# Fitting a helical minibinder to a DUF2017 protein

How do you cover a greasy surface without stranding the polar groups scattered through it? That is the problem posed by this site on a DUF2017 family protein from Verrucomicrobiales. It is mostly helical, with leucines and aromatic rings lying among side chains that need water or a hydrogen-bond partner.

Target sequence: MKAMPTLEGGLRIDTEDASDWELLRSIIVDANGTRKDLASRLGGLISEEAGAEDWQEYVVPDLREAFQDELAQVGASIESAVFEADGQAGPIWITPEDASPWYSALNQARLSIEEQFHFGPSETIDLTELTPERRAAFIRSKFYCAIQGLLLEYVMR

Starting binder, 63 residues in three helices: SMKEIIQKIQKLIDEGNYDEAAKVVLDAMKEAHKKSDSSTEPLSLFLLIFQAIQKRIKKKKKQ

Predicted structure:
Amino acid sequence: MKAMPTLEGGLRIDTEDASDWELLRSIIVDANGTRKDLASRLGGLISEEAGAEDWQEYVVPDLREAFQDELAQVGASIESAVFEADGQAGPIWITPEDASPWYSALNQARLSIEEQFHFGPSETIDLTELTPERRAAFIRSKFYCAIQGLLLEYVMR
Amino acid sequence: SMKEIIQKIQKLIDEGNYDEAAKVVLDAMKEAHKKSDSSTEPLSLFLLIFQAIQKRIKKKKKQ
């Protein structure tokens, strides 16, 4: 799997086989796996910061709907690209307009992995001591983080 | 700290300097991404702030 910036200010991800498509689909699978929804967690975090006393009542419900819409949008983009490639090697495009939904979906997936596995900072992780399930989840989380880094560097303006 | 960054962003928004506020948020996201990839909640907060600022920039340009 390769990812590179486009001349239009977006990102192109080139899949090489069906396992690359499954890795992209895992963004949505992981994001839907959280035990607490992200909107409620952000509401709690922001309420602890200055000036956000009414956040839970007025903002959190809209955030929840927005996050669900962003997951649906990213999921639909992945399935559309899979369909166009007949499940084989093929591209998926992230336009500048798509960058925020993709970043949000990746962040939700990473949060779900952290809640389930409790890895902590990456520099404290010894991959040789992880079970196969934990190692696979860690690798997915690092992949999500890498895509987020490309979006920040090349696409989000 | 996160509080200091949020206060700086709020000051720029209050001054009507939306372009600089957006740049400060984006820079904060880049720094958080480099130094703590296990800290997903601050990134989600900054993304929401960035989106809100961009909406205000777009609204201002249409007026």
């Amino acid at each position: 799997m390769k990812a590179m910036p486009t001349l239009e200010g977006g990102l192109r991800i080139d899949t090489e086989d069906a396992s690359d498509w499954e890795l992209l689909r895992s963004i949505i699978v992981d994001a839907n796996g959280t035990r607490k929804d992200l909107a409620s967690r952000l509401g709690g975090l922001i309420s602890e910061e200055a000036g956000a006393e009414d956040w839970q009542e007025y903002v959190v419900p809209d955030l929840r709907e927005a996050f669900q819409d962003e997951l649906a949008q990213v999921g639909a983009s992945i399935e559309s690209a899979v369909f166009e490639a007949d499940g084989q090697a093929g591209p998926i495009w992230i336009t500048p307009e798509d960058a925020s939904p993709w970043y949000s979906a990746l962040n939700q997936a990473r949060l779900s992995i952290e809640e389930q596995f409790h890895f902590g900072p990456s520099e404290t992780i010894d991959l040789t001591e992880l079970t196969p399930e934990r190692r696979a989840a860690f690798i997915r989380s690092k992949f999500y983080c890498a895509i987020q880094g490309l979006l920040l560097e090349y696409v989000m303006r | 700290s996160m509080k200091e960054i949020i206060q700086k962003i709020q000051k720029l928004i209050d001054e009507g300097n939306y372009d600089e506020a957006a740049k400060v948020v984006l820079d904060a996201m880049k720094e958080a991404h480099k130094k703590s990839d296990s800290s997903t909640e601050p990134l989600s907060l900054f993304l929401l702030i960035f989106q809100a600022i961009q909406k205000r920039i777009k609204k201002k340009k249409k007026q």

Every structure here, and every verdict on binding, comes from computation rather than measurement. Each round alters the template, meaning the best design so far. Target residues are labelled as such; all others belong to the binder.

## Round 1: His33Val + Leu43His

Problem: What does His33Val + Leu43His, in helices 2 and 3, do to the starting design?

Solution: It ranks worse. In the template, His33 hydrogen-bonds to the backbone of target Cys145 and Gly149 and rests against target Gln148 and Leu152, while Leu43 only grazes the site. Valine cannot make those side-chain bonds, which may matter, but the model cannot place this variant reliably, and neither change is tested alone.

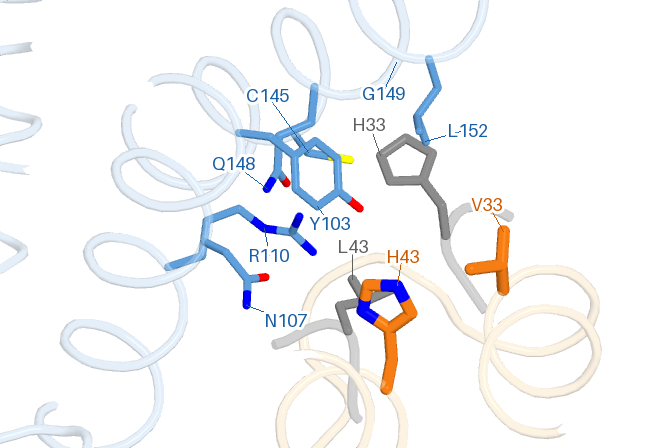
His33Val + Leu43His near target Tyr103, Cys145, Gly149 and Leu152, with old side chains gray, new ones orange and target residues blue. Only one of the repeated predictions is pictured each time, with dashes for its possible hydrogen bonds; the text counts only contacts that most of the models share.

## Round 2: Ser36Gly

Problem: How does the binder respond to Ser36Gly, in the loop between helices 2 and 3?

Solution: Predicted affinity increases, and this becomes the template. Neither serine nor glycine makes lasting contact with the target, but elsewhere Met2 now meets target Glu49, and Ala52 meets target Tyr58. Glycine allows backbone angles that other residues resist, so it may help the helices settle into place.

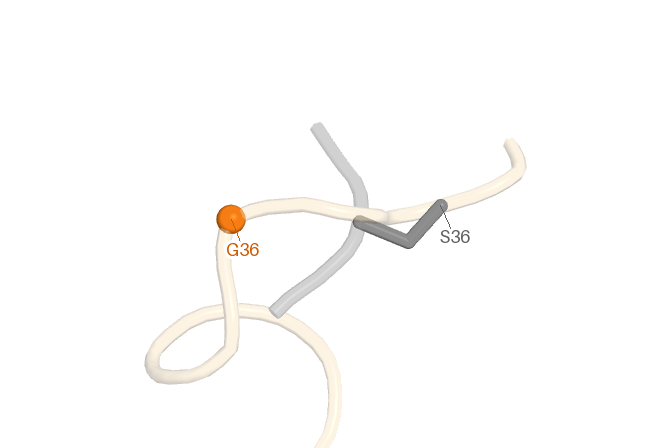
Ser36Gly, with no target residue near enough to draw.

## Round 3: Asp37Asn + Thr40Leu

Problem: What comes of Asp37Asn + Thr40Leu, in that loop and early in helix 3?

Solution: The modelled interaction gets much stronger, and both changes carry forward. Asp37 had no regular partner. Asn37 hydrogen-bonds to target Arg110 and the backbone of target Gly120, and lies against target Glu114. Leu40 keeps threonine's backbone bond to target Asn107 and its packing against target Arg110 and Leu111, although Leu26 loses target Arg157.

A neutral amide plausibly sits better beside glutamate than another acid does, and leucine offers more nonpolar surface. Either could drive the gain.

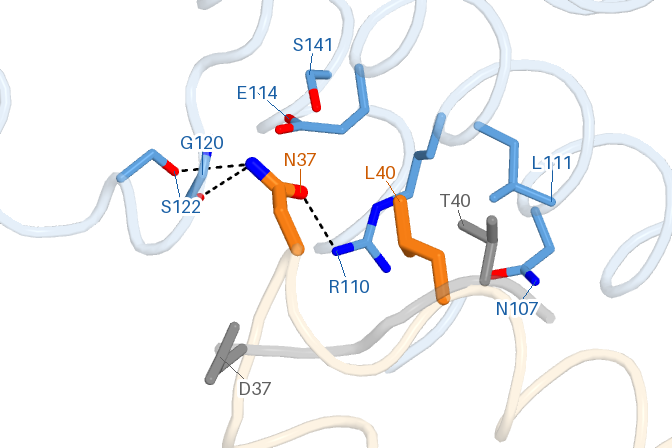
Asp37Asn + Thr40Leu near target Asn107, Arg110, Leu111, Glu114 and Gly120, with the old binder laid onto the new pose.

## Round 4: Ile13Val + Leu47Gln

Problem: How does Ile13Val + Leu47Gln, in helices 1 and 3, fare?

Solution: It ranks far worse. Ile13 reached target Trp55, and the shorter valine does not. Leu47 lay across target Ser100, Tyr103 and Ser104, of which glutamine keeps only the tyrosine. Gln51 also loses its hydrogen bond to target Glu70. Both changes remove hydrophobic surface, a likely cost that cannot be divided between them.

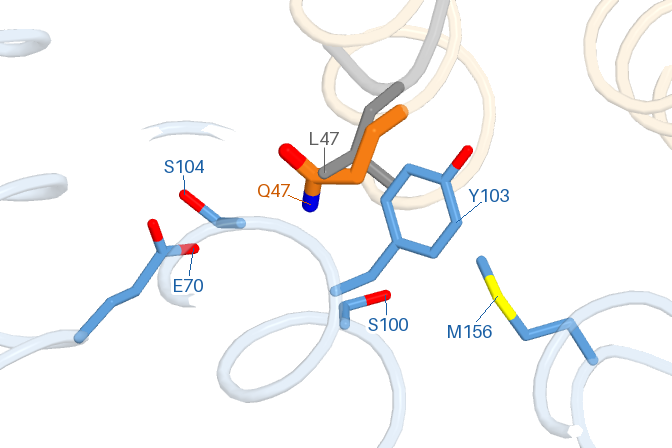
Leu47Gln among target Glu70, Ser100, Tyr103 and Ser104.

## Round 5: Asn37Gln + Ala52Trp

Problem: What about Asn37Gln + Ala52Trp, lengthening a loop amide and adding bulk to helix 3?

Solution: Predicted affinity decreases sharply. Gln37 bonds to target Glu114 but gives up asparagine's bonds to target Arg110 and Gly120, and Leu40 loses its backbone bond to target Asn107. Ala52 brushed target Tyr58 and Val59, whereas tryptophan finds no consistent partner. The amide may be too long, the ring too large, or both.

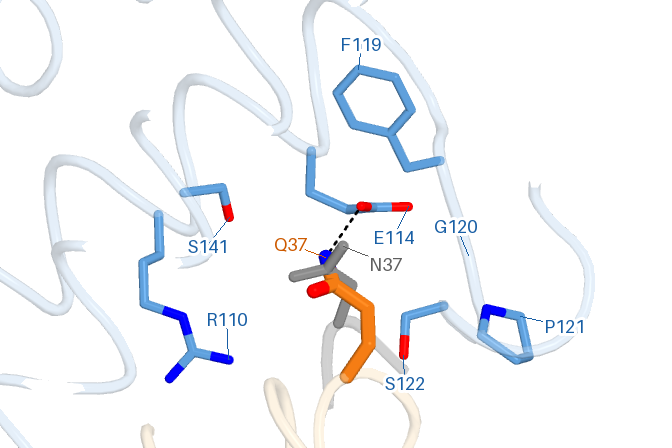
Asn37Gln near target Arg110, Glu114 and Gly120.

## Round 6: Lys30Arg + Ser44Gln

Problem: Where does Lys30Arg + Ser44Gln, in helices 2 and 3, leave the design?

Solution: The pair is predicted to strengthen binding and joins the template. Arg30 packs against target Leu152 as lysine did, and adds a hydrogen bond to its backbone. Gln44 retains serine's contact with target Leu42 and bond to target Asn107, while also reaching target Leu38 and Phe67 and bonding to target Ser104.

Glutamine seems suited to this mixed patch, offering methylenes for packing and a polar tip, though arginine may share the credit.

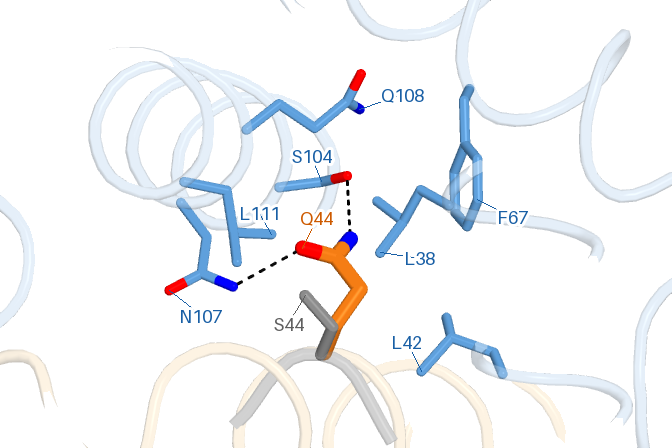
Ser44Gln among target Leu38, Leu42, Phe67, Ser104 and Asn107.

## Round 7: Leu48Tyr

Problem: What happens when Leu48Tyr puts an aromatic ring in the middle of helix 3?

Solution: The ranking is about the same, so leucine stays. Leu48 touches target Leu63 and Phe67; tyrosine keeps the former and swaps the latter for target Val59. Pro42 picks up target Leu45, while Ile6, Ile9 and Gln10 lose target Trp55. The ring appears to trade one packing arrangement for a comparable one.

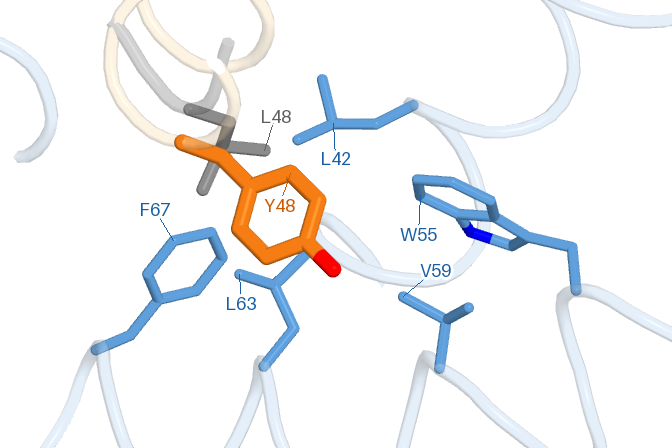
Leu48Tyr near target Trp55, Val59, Leu63 and Phe67.

## Round 8: Gln51Leu

Problem: What is the effect of Gln51Leu, one turn further along helix 3?

Solution: By the model, this variant is far less likely to bind. Gln51 hydrogen-bonds to target Glu70 and Ser100, and with leucine no dependable binding pose emerges. Leucine is similar in size but has no polar side-chain atoms, so it would probably shield those groups from water without satisfying them.

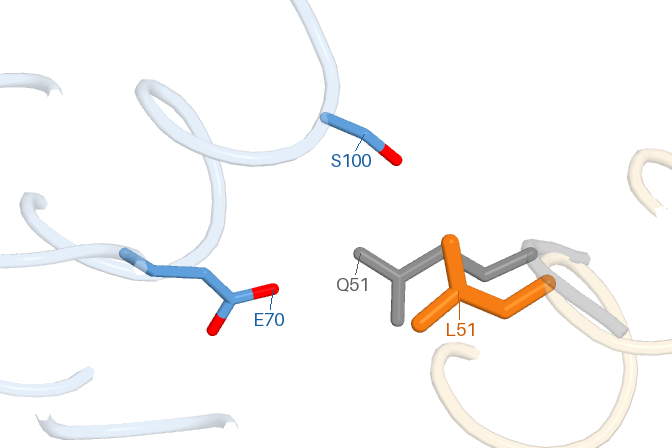
Gln51Leu beside target Glu70 and Ser100, with the variant laid onto the earlier design's pose.

## Round 9: Leu40Gln + Ala52Leu

Problem: How does Leu40Gln + Ala52Leu, both in helix 3, compare with the template?

Solution: The modelled interaction gets much weaker. Gln40 keeps leucine's partners, target Asn107, Arg110 and Leu111, and Leu52 adds target Trp55 to alanine's contact with target Tyr58. However, Asn37 lets go of target Glu114, and Ile6 of target Trp55.

The contacts at the changed positions do not explain the drop. Position 40 may prefer a nonpolar side chain, or position 52 a small one.

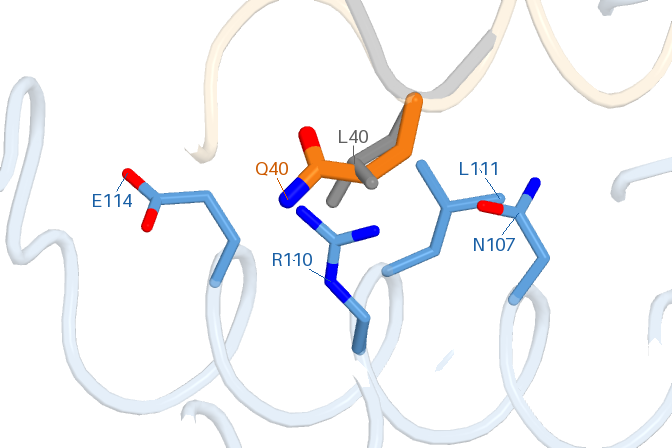
Leu40Gln near target Asn107, Arg110, Leu111 and Glu114.

## Round 10: Ile49Val + Ala52Lys

Problem: What follows from Ile49Val + Ala52Lys, a turn apart in helix 3?

Solution: Predicted affinity falls steeply. Ile49 touched target Trp55 and Ala52 touched target Tyr58, but neither replacement holds a contact. Ile13 and Arg56 also come away from the tryptophan and tyrosine, respectively. Packing around these rings seems to loosen, though this round cannot say which change is responsible.

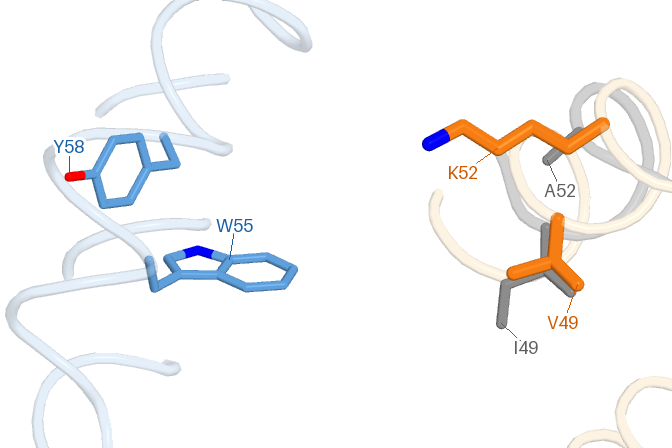
Ile49Val + Ala52Lys beside target Trp55 and Tyr58.

## Round 11: Ile49Val

Problem: What does Ile49Val do on its own?

Solution: It ranks far worse, so the lysine was not needed for the previous drop. Valine, one carbon smaller, again misses target Trp55, as do Ile6, Ile9 and Gln10. Those helix 1 contacts vanished without penalty in round 7, which points to the fit of residue 49 itself as the likelier cause.

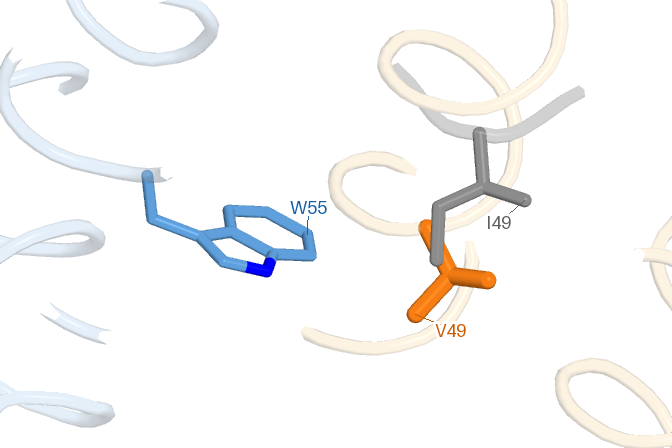
Ile49Val beside target Trp55.

## Round 12: Phe50His

Problem: How does Phe50His, exchanging one ring for another in helix 3, affect the prediction?

Solution: Predicted affinity is essentially unchanged, and the template keeps phenylalanine. Phe50 lies against target Met156 and Arg157, whereas histidine hydrogen-bonds to the backbone of that arginine. The bond may compensate for the lost packing. Ile6, Ile9 and Gln10 again leave target Trp55 at no evident net cost.

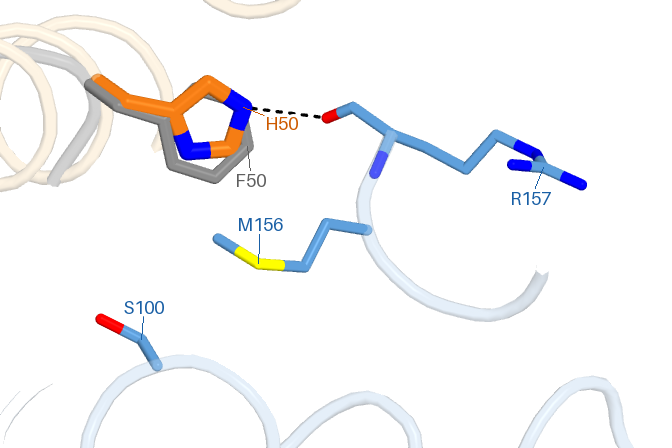
Phe50His near target Met156 and Arg157.

## Round 13: Ile6Leu + Ser38Pro

Problem: What results from Ile6Leu + Ser38Pro, in helix 1 and the loop before helix 3?

Solution: The pair is predicted to weaken binding greatly. Ile6 packed against target Glu49 and Trp55, while leucine only skims the glutamate. Ile9, Gln10 and Ile13 also lose the tryptophan. Position 38 has no steady partner as either serine or proline. Altered branching could shift helix 1, or proline could strain the loop.

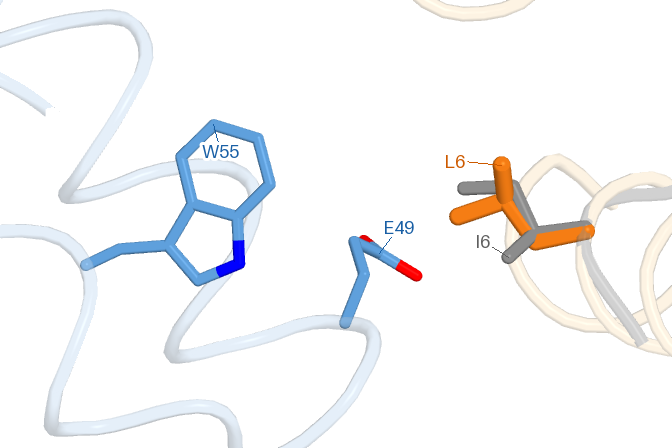
Ile6Leu near target Glu49 and Trp55.

## Round 14: Leu48Tyr + Ile49Val

Problem: How do the helix 3 neighbours behave together in Leu48Tyr + Ile49Val?

Solution: The combination ranks worse. Tyr48 keeps leucine's partners, target Leu63 and Phe67, and adds target Val60 and Ala66. Val49 does reach target Trp55 this time, although Ile13 loses it. The drop is milder than with valine alone, so tyrosine may partly compensate, but touching the tryptophan is apparently not enough for valine to match isoleucine.

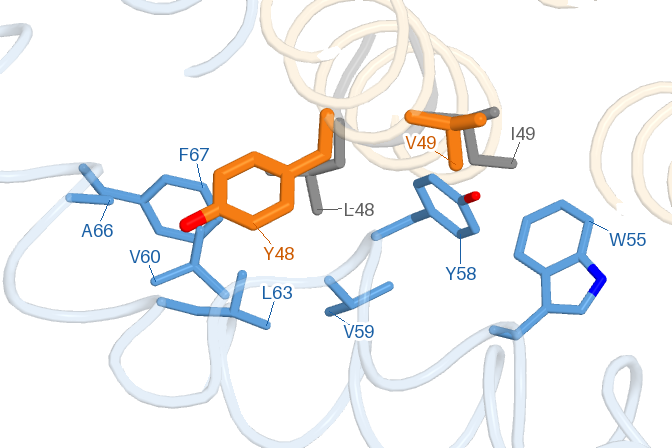
Leu48Tyr + Ile49Val near target Trp55, Val60, Leu63, Ala66 and Phe67.

## Round 15: Ser1Gly + Leu48Tyr

Problem: What if the tyrosine comes with a change at the N-terminus, as Ser1Gly + Leu48Tyr?

Solution: The modelled interaction holds about level, and neither change is kept. Position 1 stays uninvolved either way. Tyr48 gives up target Phe67 and touches target Trp55, Val59 and Leu63, while Ile6, Ile9 and Gln10 lose the tryptophan. As in round 7, this nonpolar patch seems to accept either leucine or tyrosine.

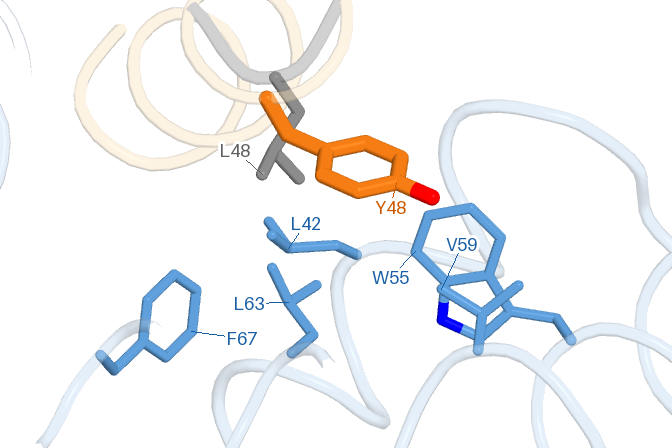
Leu48Tyr beside target Trp55, Val59, Leu63 and Phe67.

## Round 16: Leu26Ile + Leu47Tyr

Problem: What does the model make of Leu26Ile + Leu47Tyr, in helices 2 and 3?

Solution: Predicted affinity decreases markedly. Ile26 keeps target Met156 but loses target Arg157. Tyr47 retains leucine's packing and adds hydrogen bonds to target Glu70 and the backbone of target Ser100. Meanwhile, Gln51 loses its bond to that glutamate, and Asn37 its bond to target Glu114.

Tyrosine may be competing with Gln51, whose bond also disappeared with glutamine at position 47. The isoleucine could contribute too.

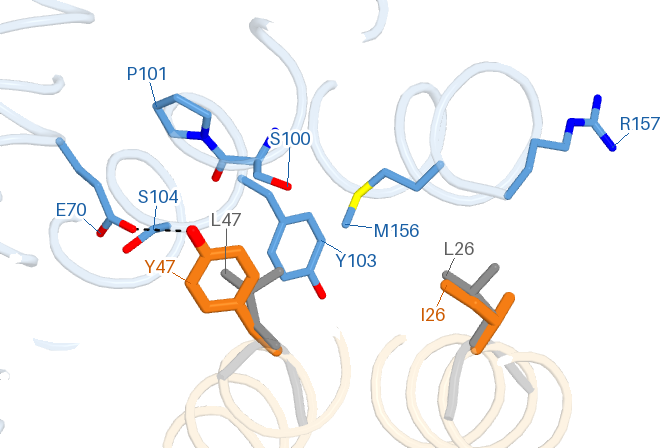
Leu26Ile + Leu47Tyr near target Glu70, Ser100, Tyr103, Met156 and Arg157.

## The best design

The template from round 6 is the overall best. It carries Lys30Arg + Ser36Gly + Asp37Asn + Thr40Leu + Ser44Gln, ranks far better than the start and has a confidently predicted interface.

Final sequence: SMKEIIQKIQKLIDEGNYDEAAKVVLDAMREAHKKGNSSLEPLQLFLLIFQAIQKRIKKKKKQ

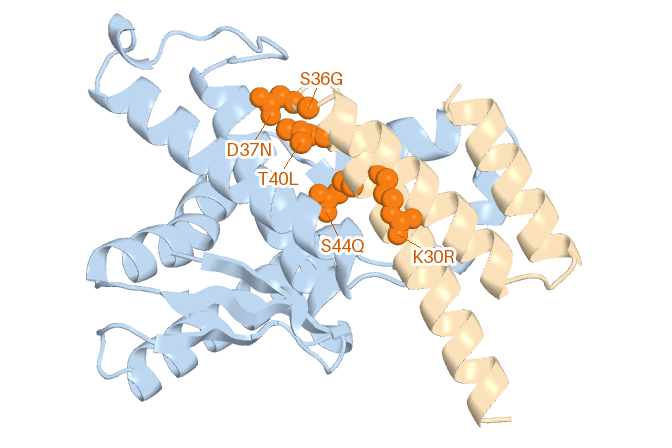
The final complex, target pale blue and binder pale orange, with side chains that differ from the start as orange spheres.

## What this target wants

The predictions favor an interface centred on helix 3. The clearest preferences, each tested alone, are Gln51 for hydrogen bonding to target Glu70 and Ser100, Ile49 against target Trp55, and glycine at loop position 36.

Paired changes support a short neutral amide at 37, beside target Arg110 and Glu114, and leucine at 40 and 47. They also support glutamine at 44, reaching target Ser104 and Asn107, and arginine at 30, reaching target Leu152. Flanking contacts come from Leu26 and His33 in helix 2 and from Ile6 and Ile13 in helix 1. Position 48 accepts leucine or tyrosine, and position 50 phenylalanine or histidine.

The predictions argue against shortening Ile49 or making position 51 nonpolar. More tentatively, they discourage enlarging Ala52 or putting a hydrogen-bonding side chain at 47, where it may disturb Gln51.